Target, heat shock cognate 70 from Venturia (possibly a single domain): MNRLPSGRINYLIRENEDYENEDGIEAERQQAKNRLEDYVHKLRDSIDDPAMNKKIGAGDKAKLYNQVVDVIAWLDGGSEMASSETYAKKKQELEDIAVPMIGRL

Starting nanobody, numbered sequentially along the chain: QVQLVESGGGLVQAGGSLRLSCAASGFIFNIERIAWYRQAPGKEREWVAAIFRDYGLIKYADSVKGRFTISRDNAKNTVYLQMNSLKPEDTAVYYCYVKSEGKYWGQGTQVTVSA

Folding the sequences together gives this model.
Amino acid sequence: MNRLPSGRINYLIRENEDYENEDGIEAERQQAKNRLEDYVHKLRDSIDDPAMNKKIGAGDKAKLYNQVVDVIAWLDGGSEMASSETYAKKKQELEDIAVPMIGRL
Amino acid sequence: QVQLVESGGGLVQAGGSLRLSCAASGFIFNIERIAWYRQAPGKEREWVAAIFRDYGLIKYADSVKGRFTISRDNAKNTVYLQMNSLKPEDTAVYYCYVKSEGKYWGQGTQVTVSA
């Protein structure tokens, strides 16, 4: 008996790959979301830490905290359609502000 | 169990004002933040104004800063959003939100601003 036509095999493989790509995209999205959530909460905790709080100038603290609360508000109710790239971008923007002030977490 | 109920929405002309209210059906302990969000048709939900327990901070989205004021009356277990100088772009369903041990969302109230 002859093999199935190559086009049919490729169709089944391609369909299965599309399924796996969608699961992988969602997994990557959720992972990026978790990384942002973890970072922003650790950052807020660091700002609230009395020892760290005394080392941060008042202006830097206000700037950093404003960014933190913007991200928290977005995560709470504004992020439902966000891509992994969007989560990563928000995390990078926070790091760009925070790392010069308080170092890497 | 605890429900948030928004009221005060409606139709208003551009330049007008509305005051939204959000009443809780019961007591919510250890509130971390209270906020108003809005969602226009075909758009993602966006935060509008928030009260954070941390440092007593009140924050507004840039699009409403200077026009909207969030406040609370703890004796009435109620949160308000005073909306002044309303624009057609403010047309949306407005949702009350409370974060504590869990996330509490209201059912929403429609605000429509006509040109």
């Amino acid at each position: 008996m002859n093999r199935l036509p190559s086009g049919r095999i490729n169709y089944l493989i391609r369909e299965n790959e599309d399924y796996e790509n969608e699961d992988g995209i969602e997994a990557e999205r959720q992972q990026a979301k978790n990384r942002l959530e973890d970072y922003v909460h650790k950052l807020r905790d660091s700002i609230d830490d009395p020892a760290m709080n005394k080392k941060i100038g008042a202006g830097d603290k206000a700037k950093l905290y404003n960014q933190v609360v913007d991200v928290i508000a977005w995560l709470d109710g504004g992020s439902e359609m966000a891509s992994s790239e969007t989560y990563a971008k928000k995390k990078q923007e926070l790091e760009d502000i925070a790392v010069p002030m308080i170092g890497r977490l | 169990q605890v429900q948030l109920v928004e009221s005060g929405g409606g139709l208003v002309q551009a330049g007008g004002s509305l005051r939204l209210s959000c009443a809780a059906s019961g007591f919510i302990f250890n509130i971390e933040r209270i906020a108003w969000y809005r969602q226009a048709p075909g758009k993602e939900r966006e935060w509008v104004a928030a009260i954070f327990r941390d440092y007593g901070l009140i924050k507004y989205a840039d699009s409403v800063k200077g026009r909207f004021t969030i406040s609370r009356d703890n004796a009435k277990n109620t949160v308000y959003l005073q909306m002044n100088s309303l624009k057609p772009e403010d047309t949306a369903v407005y949702y009350c939100y409370v974060k504590s041990e869990g996330k509490y969302w209201g059912q929403g109230t429609q605000v429509t601003v006509s040109a």

Every structure and every effect on binding described here is computed, not measured.

## Candidate 1

Problem: What does Asp54→Val do in the binder's CDR2?

Solution: Predicted affinity is lower, so the starting design remains the incumbent, the best so far. Neither version is placed reliably on the target, so contacts cannot explain the difference.

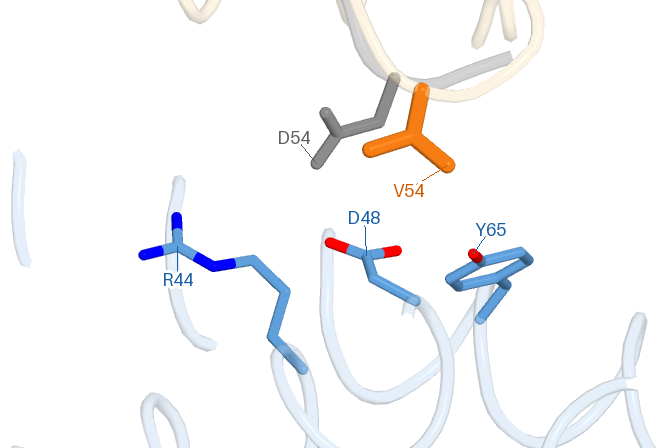
Asp54→Val with target Arg44, Asp48 and Tyr65; close-ups show old side chains gray, new ones orange and target residues blue. These views use one predicted model apiece and draw its polar contacts as dashes; a bond that most other predictions lack is treated as absent in the text.

## Candidate 2

Problem: How do Phe52→Gln and Tyr55→Ser fare together in CDR2?

Solution: The pair scores below the incumbent and is dropped. Two aromatic rings give way to smaller polar groups, but the binding mode stays too uncertain to interpret.

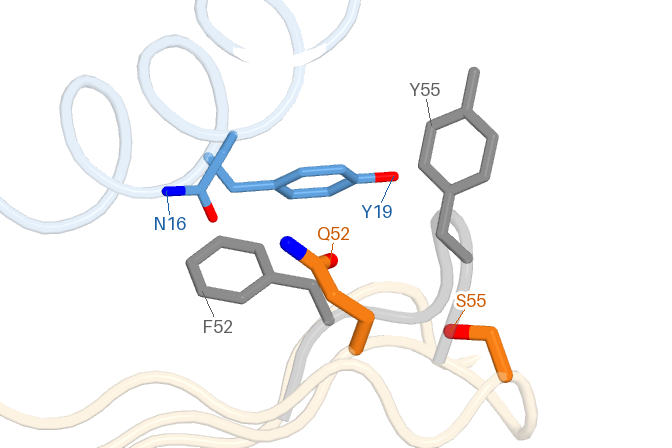
Phe52→Gln and Tyr55→Ser with target Asn16 and Tyr19, the old binder overlaid on the new pose.

## Candidate 3

Problem: What follows from Phe52→Leu with Asp54→Ile?

Solution: These edits are expected to reduce affinity and are discarded. Both introduce branched hydrocarbon side chains, and again there is no dependable interface to offer a reason.

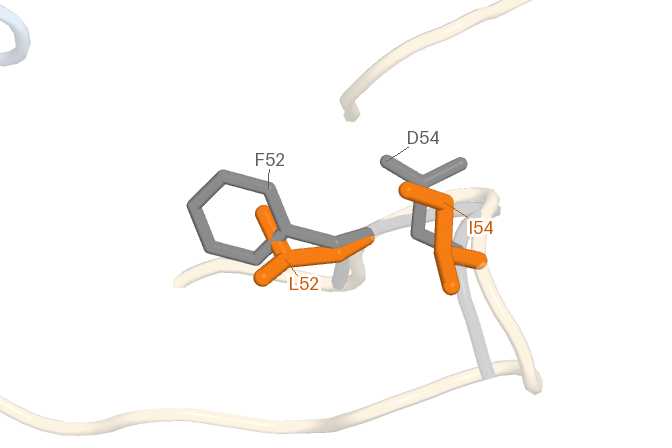
Phe52→Leu and Asp54→Ile, the old binder overlaid on the new pose.

## Candidate 4

Problem: What is the effect of Leu57→Ile in CDR2?

Solution: It is predicted to be harmless, and the incumbent stays. The model now places the binder, but Ile57 only grazes target Tyr65 and Val69.

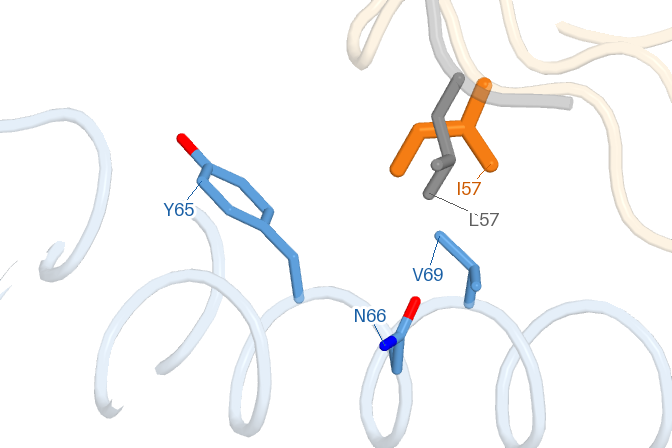
Leu57→Ile with target Tyr65, Asn66 and Val69.

## Candidate 5

Problem: Both side chains are positive, so how does Lys59→Arg in CDR2 compare?

Solution: Predicted affinity is far higher, and this becomes the incumbent. The previously unsettled binder sits against a target helix, where Arg59 lies along Asn66 and Val69 and forms a salt bridge with Asp70. Arginine's broad, flat guanidinium group probably combines packing and charge pairing better than lysine's amine.

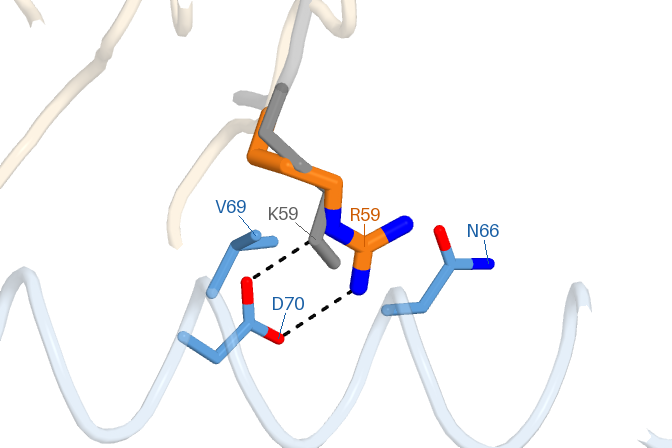
Lys59→Arg with target Asn66, Val69 and Asp70.

## Candidate 6

Problem: What happens with Leu57→Val in CDR2 and Lys103→Arg in CDR3?

Solution: The candidate scores about level with the incumbent and is not kept. The shorter Val57 retains target Tyr65 but loses Val69, and binder Asp54 stops packing against Tyr65. Arg103 makes a salt bridge with target Asp76, which lysine only brushed. The gain and losses may cancel.

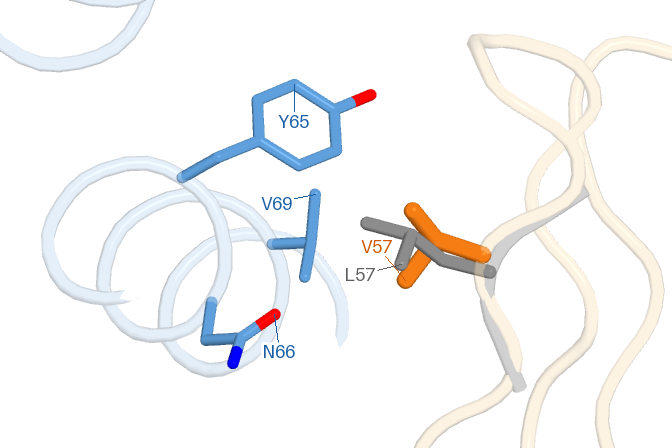
Leu57→Val with target Tyr65, Asn66 and Val69.

## Candidate 7

Problem: How does the binder respond to Arg33→Met in CDR1 with Asp54→Gln?

Solution: Predicted affinity is about unchanged, so the incumbent stands. Arg33 touched target Ile72 and paired with Asp76, but lay near the like-charged Arg44. Met33 simply rests against Ala73 and Asp76.

Gln54 trades aspartate's hydrogen bond and packing with target Tyr65, and its proximity to negative Asp48, for hydrogen bonds to Arg44 and Asp48. New salt bridges join binder Glu32 to target Arg44 and binder Lys99 to target Asp76, perhaps compensating for what is lost.

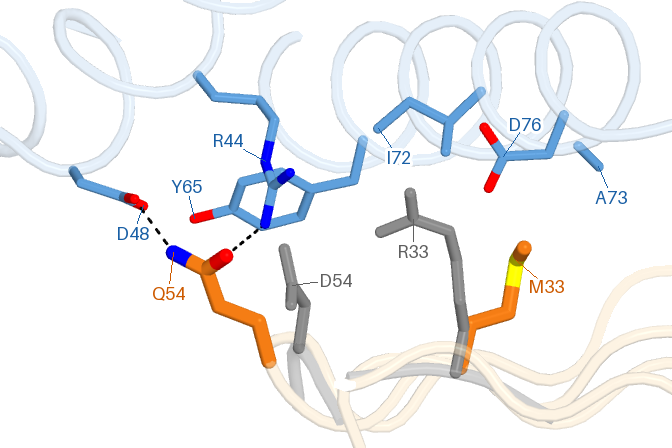
Arg33→Met and Asp54→Gln with target Arg44, Asp48, Tyr65, Ile72, Ala73 and Asp76.

## Candidate 8

Problem: What does Asp54→Val do with Arg59 present?

Solution: It is predicted to be harmful and is dropped. Valine removes the like-charge pairing with target Asp48, but also the hydrogen bond and packing with Tyr65, and finds no lasting partner. The position seems to need a polar group.

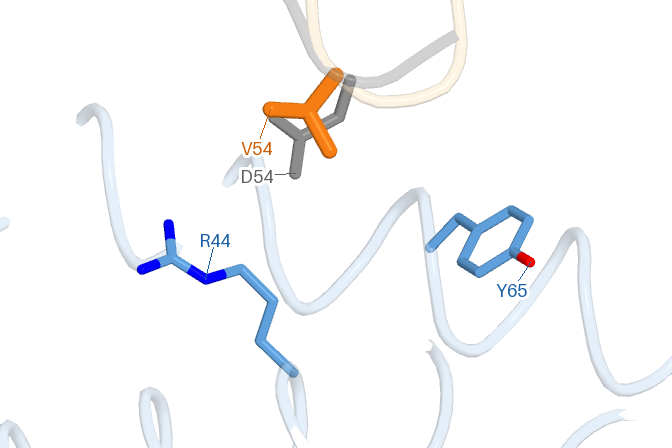
Asp54→Val with target Arg44 and Tyr65.

## Candidate 9

Problem: What comes of Glu32→Pro in CDR1?

Solution: Predicted affinity is far lower, and the edit is rejected. The binder loses its defined placement, although Glu32 had no persistent target contact. Proline restricts the backbone and lacks an amide hydrogen, so it may distort the loop beside binder Arg33.

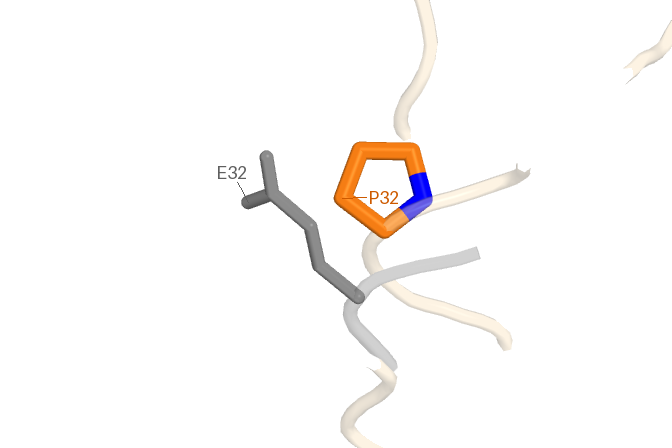
Glu32→Pro in the binder.

## Candidate 10

Problem: How does Tyr97→Lys in CDR3 fare?

Solution: It scores far below the incumbent and is discarded. Tyr97 both hydrogen-bonds to target Asp76 and presses against it; with lysine, the model finds no reliable arrangement. A flexible positive chain apparently cannot replace the rigid ring and hydroxyl, even beside an acid.

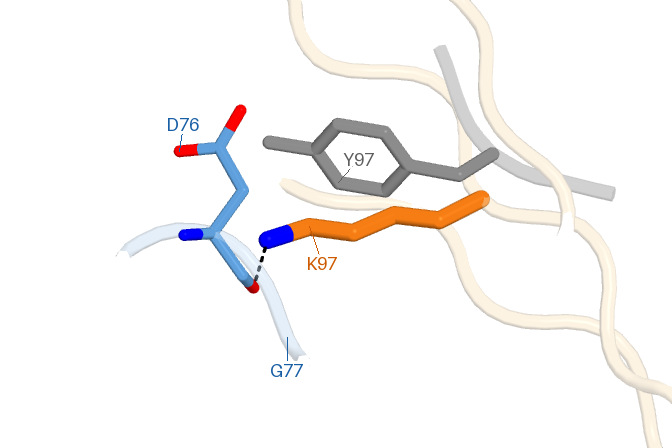
Tyr97→Lys with target Asp76 and Gly77.

## Candidate 11

Problem: What do Ile34→Val in CDR1 and Arg53→Leu in CDR2 do together?

Solution: They are expected to enhance affinity, and both enter the incumbent. Neither position holds a target contact before or after. Nearby, binder Phe52 gains target Ile72, and binder Tyr55 gains packing and a hydrogen bond with target Arg44. Binder Asp54 is no longer close to target Asp48 and stops packing against Tyr65. This suggests a shift in CDR2, which cannot be credited to either edit alone.

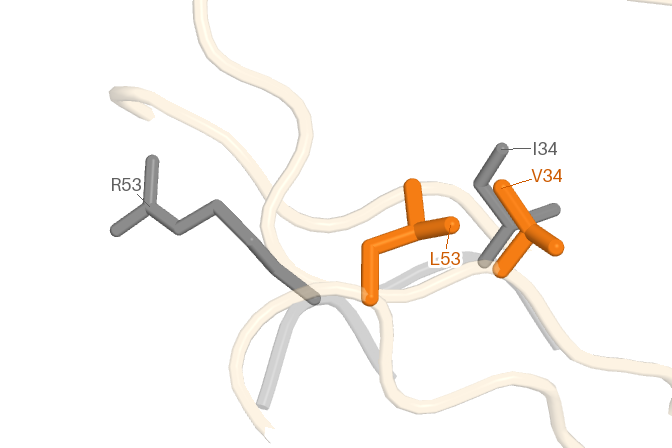
Ile34→Val and Arg53→Leu in the binder.

## Candidate 12

Problem: What is the effect of Asn30→Pro in CDR1?

Solution: The edit is predicted to be harmless but brings no gain, and is not kept. Neither residue engages the target consistently. The loop apparently accommodates proline more easily here than at position 32.

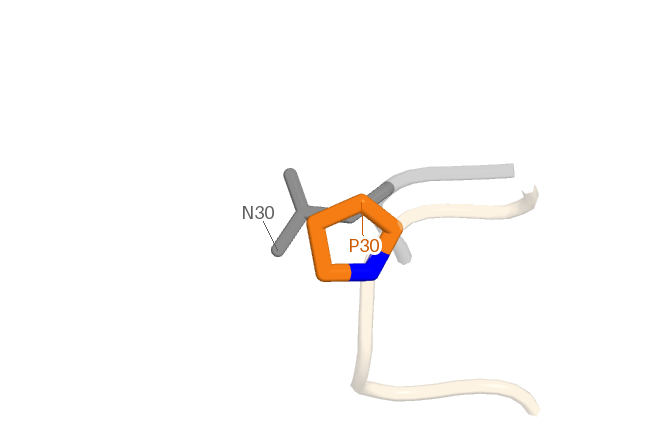
Asn30→Pro in the binder.

## Candidate 13

Problem: How do Arg33→Trp and Arg59→His compare with the incumbent?

Solution: Predicted affinity is lower, so both arginines stay. Trp33 covers target Ile72, Ala73 and Asp76, and His59 retains Asn66 and Val69, but the salt bridges to Asp76 and Asp70 disappear. Relief of the like charge near target Arg44 and a new hydrogen bond from binder Tyr55 to target Asp48 seem insufficient compensation. Either edit could be responsible.

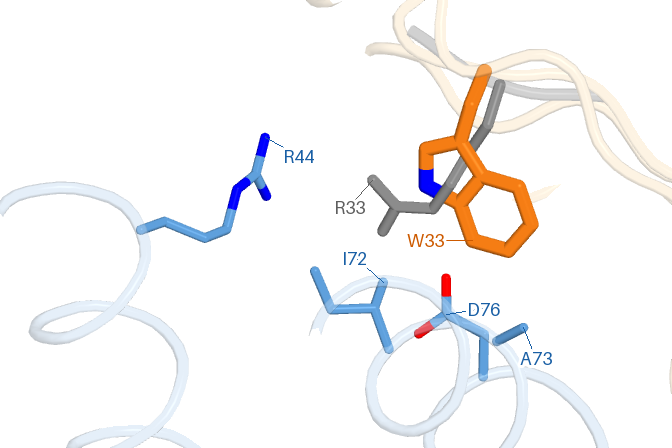
Arg33→Trp with target Arg44, Ile72, Ala73 and Asp76.

## Candidate 14

Problem: What follows from Phe52→Leu with Lys103→Gly?

Solution: The pair is expected to reduce affinity sharply and is rejected. In the incumbent, Phe52 lies against target Val69 and Ile72, and Lys103 has a salt bridge with Asp76. With a smaller hydrophobe and no charge at 103, the binder's placement becomes uncertain. The two losses cannot be separated.

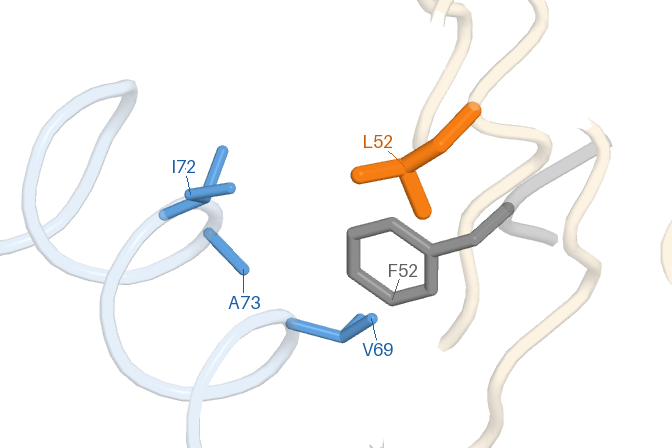
Phe52→Leu with target Val69, Ile72 and Ala73.

## Candidate 15

Problem: What happens with different rings in CDR2, Phe52→Trp and Tyr55→His?

Solution: This candidate scores below the incumbent and is dropped. Trp52 keeps target Val69 and Ile72 and adds Arg44, while binder Arg33 loses Ile72. His55 hydrogen-bonds to target Asp48 and Tyr65 and still leans on Tyr65, but gives up tyrosine's contacts with Arg44 and Val69. Crowding at 52 or poorer nonpolar coverage at 55 could explain the decline.

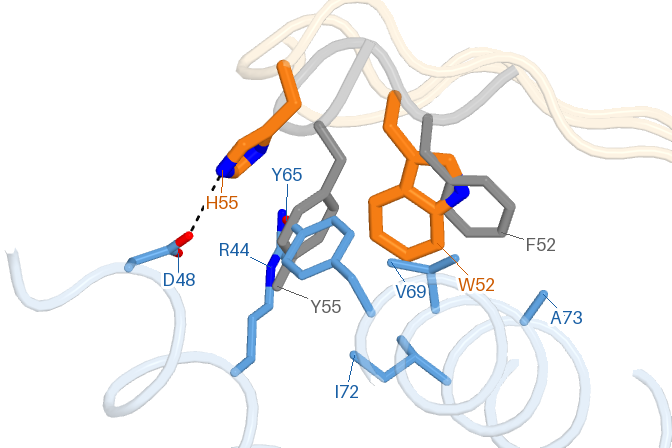
Phe52→Trp and Tyr55→His with target Arg44, Asp48, Tyr65, Val69, Ile72 and Ala73.

## Candidate 16

Problem: What does removing a hydroxyl through Tyr55→Phe do?

Solution: It is predicted to be helpful and joins the incumbent. The hydrogen bond to target Arg44 goes, but the ring keeps Arg44, Tyr65 and Val69 and also reaches Val68 and Ile72. Binder Arg33 no longer lies close to target Arg44. Without its hydroxyl, the ring probably settles further into this largely hydrophobic patch.

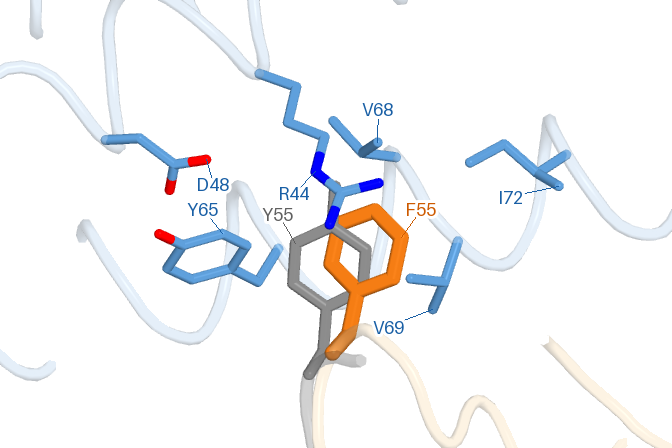
Tyr55→Phe with target Arg44, Asp48, Tyr65, Val68, Val69 and Ile72.

## Candidate 17

Problem: How does the binder fare with Phe55→Tyr and Arg59→Lys?

Solution: Predicted affinity is far lower, and the incumbent holds. Tyr55 regains its hydrogen bond to target Arg44 but loses Val68 and Ile72. Lys59 keeps target Val69 and the Asp70 salt bridge but loses Asn66, and binder Trp47 parts from Asp70. Candidates 5 and 16 suggest that both reversals contribute, and that charge alone is insufficient at 59.

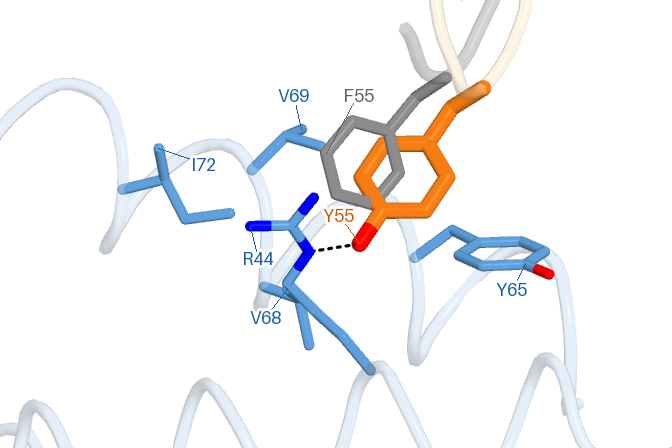
Phe55→Tyr with target Arg44, Tyr65, Val68, Val69 and Ile72.

## Candidate 18

Problem: What does Asp54→Val do next to Phe55?

Solution: The edit is expected to reduce affinity and is not kept. Asp54 now forms a salt bridge with target Arg44, which valine only skims. Binder Phe55 also loses target Val68 and Ile72, so the aspartate may help position the neighbouring ring.

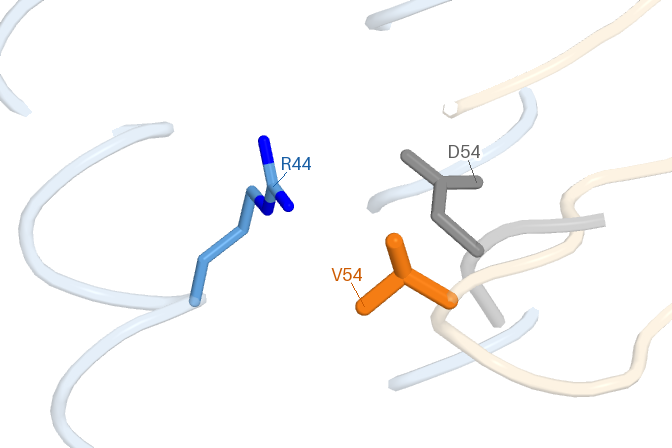
Asp54→Val with target Arg44.

## The resulting design

The best design overall is candidate 16, carrying Ile34→Val, Arg53→Leu, Tyr55→Phe and Lys59→Arg. Its predicted affinity is far higher than the starting design's, and its interface is modelled with confidence.

Final sequence: QVQLVESGGGLVQAGGSLRLSCAASGFIFNIERVAWYRQAPGKEREWVAAIFLDFGLIRYADSVKGRFTISRDNAKNTVYLQMNSLKPEDTAVYYCYVKSEGKYWGQGTQVTVSA

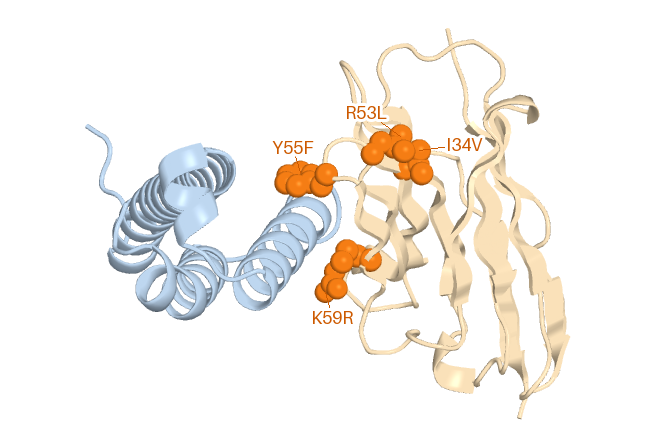
The final complex, with the target pale blue, the binder pale orange and side chains that differ from the start as orange spheres.

## What this target wants

The predictions favor nonpolar CDR2 side chains over the helical patch of target Tyr65, Val68, Val69 and Ile72: phenylalanine at binder positions 52 and 55, with Leu57 alongside. They also favor keeping Val34 and Leu53 together, probably for an indirect effect.

Around that patch, they favor polar partners that fit closely. Binder Arg59 pairs with target Asp70, and binder Asp54 with target Arg44. Target Asp76 receives a hydrogen bond from binder Tyr97 and a salt bridge from binder Arg33, though Met33 with Gln54 is tolerated.

The framework completes the modelled interface, although no edit tests it. Binder Trp47 meets target Asp70 and Ala73, while binder Tyr37 and Arg45 hydrogen-bond to the backbone of target Ala73 and Gly77, respectively. Binder Tyr37 and Trp105 rest against target Gly77, and binder Glu44 against target Met81.

In the binder, the predictions argue against valine at 54, proline at 32, and lysine at 59 or 97. They also disfavor replacing Phe52 or exchanging both Arg33 and Arg59 for rings, though that evidence comes only from paired edits.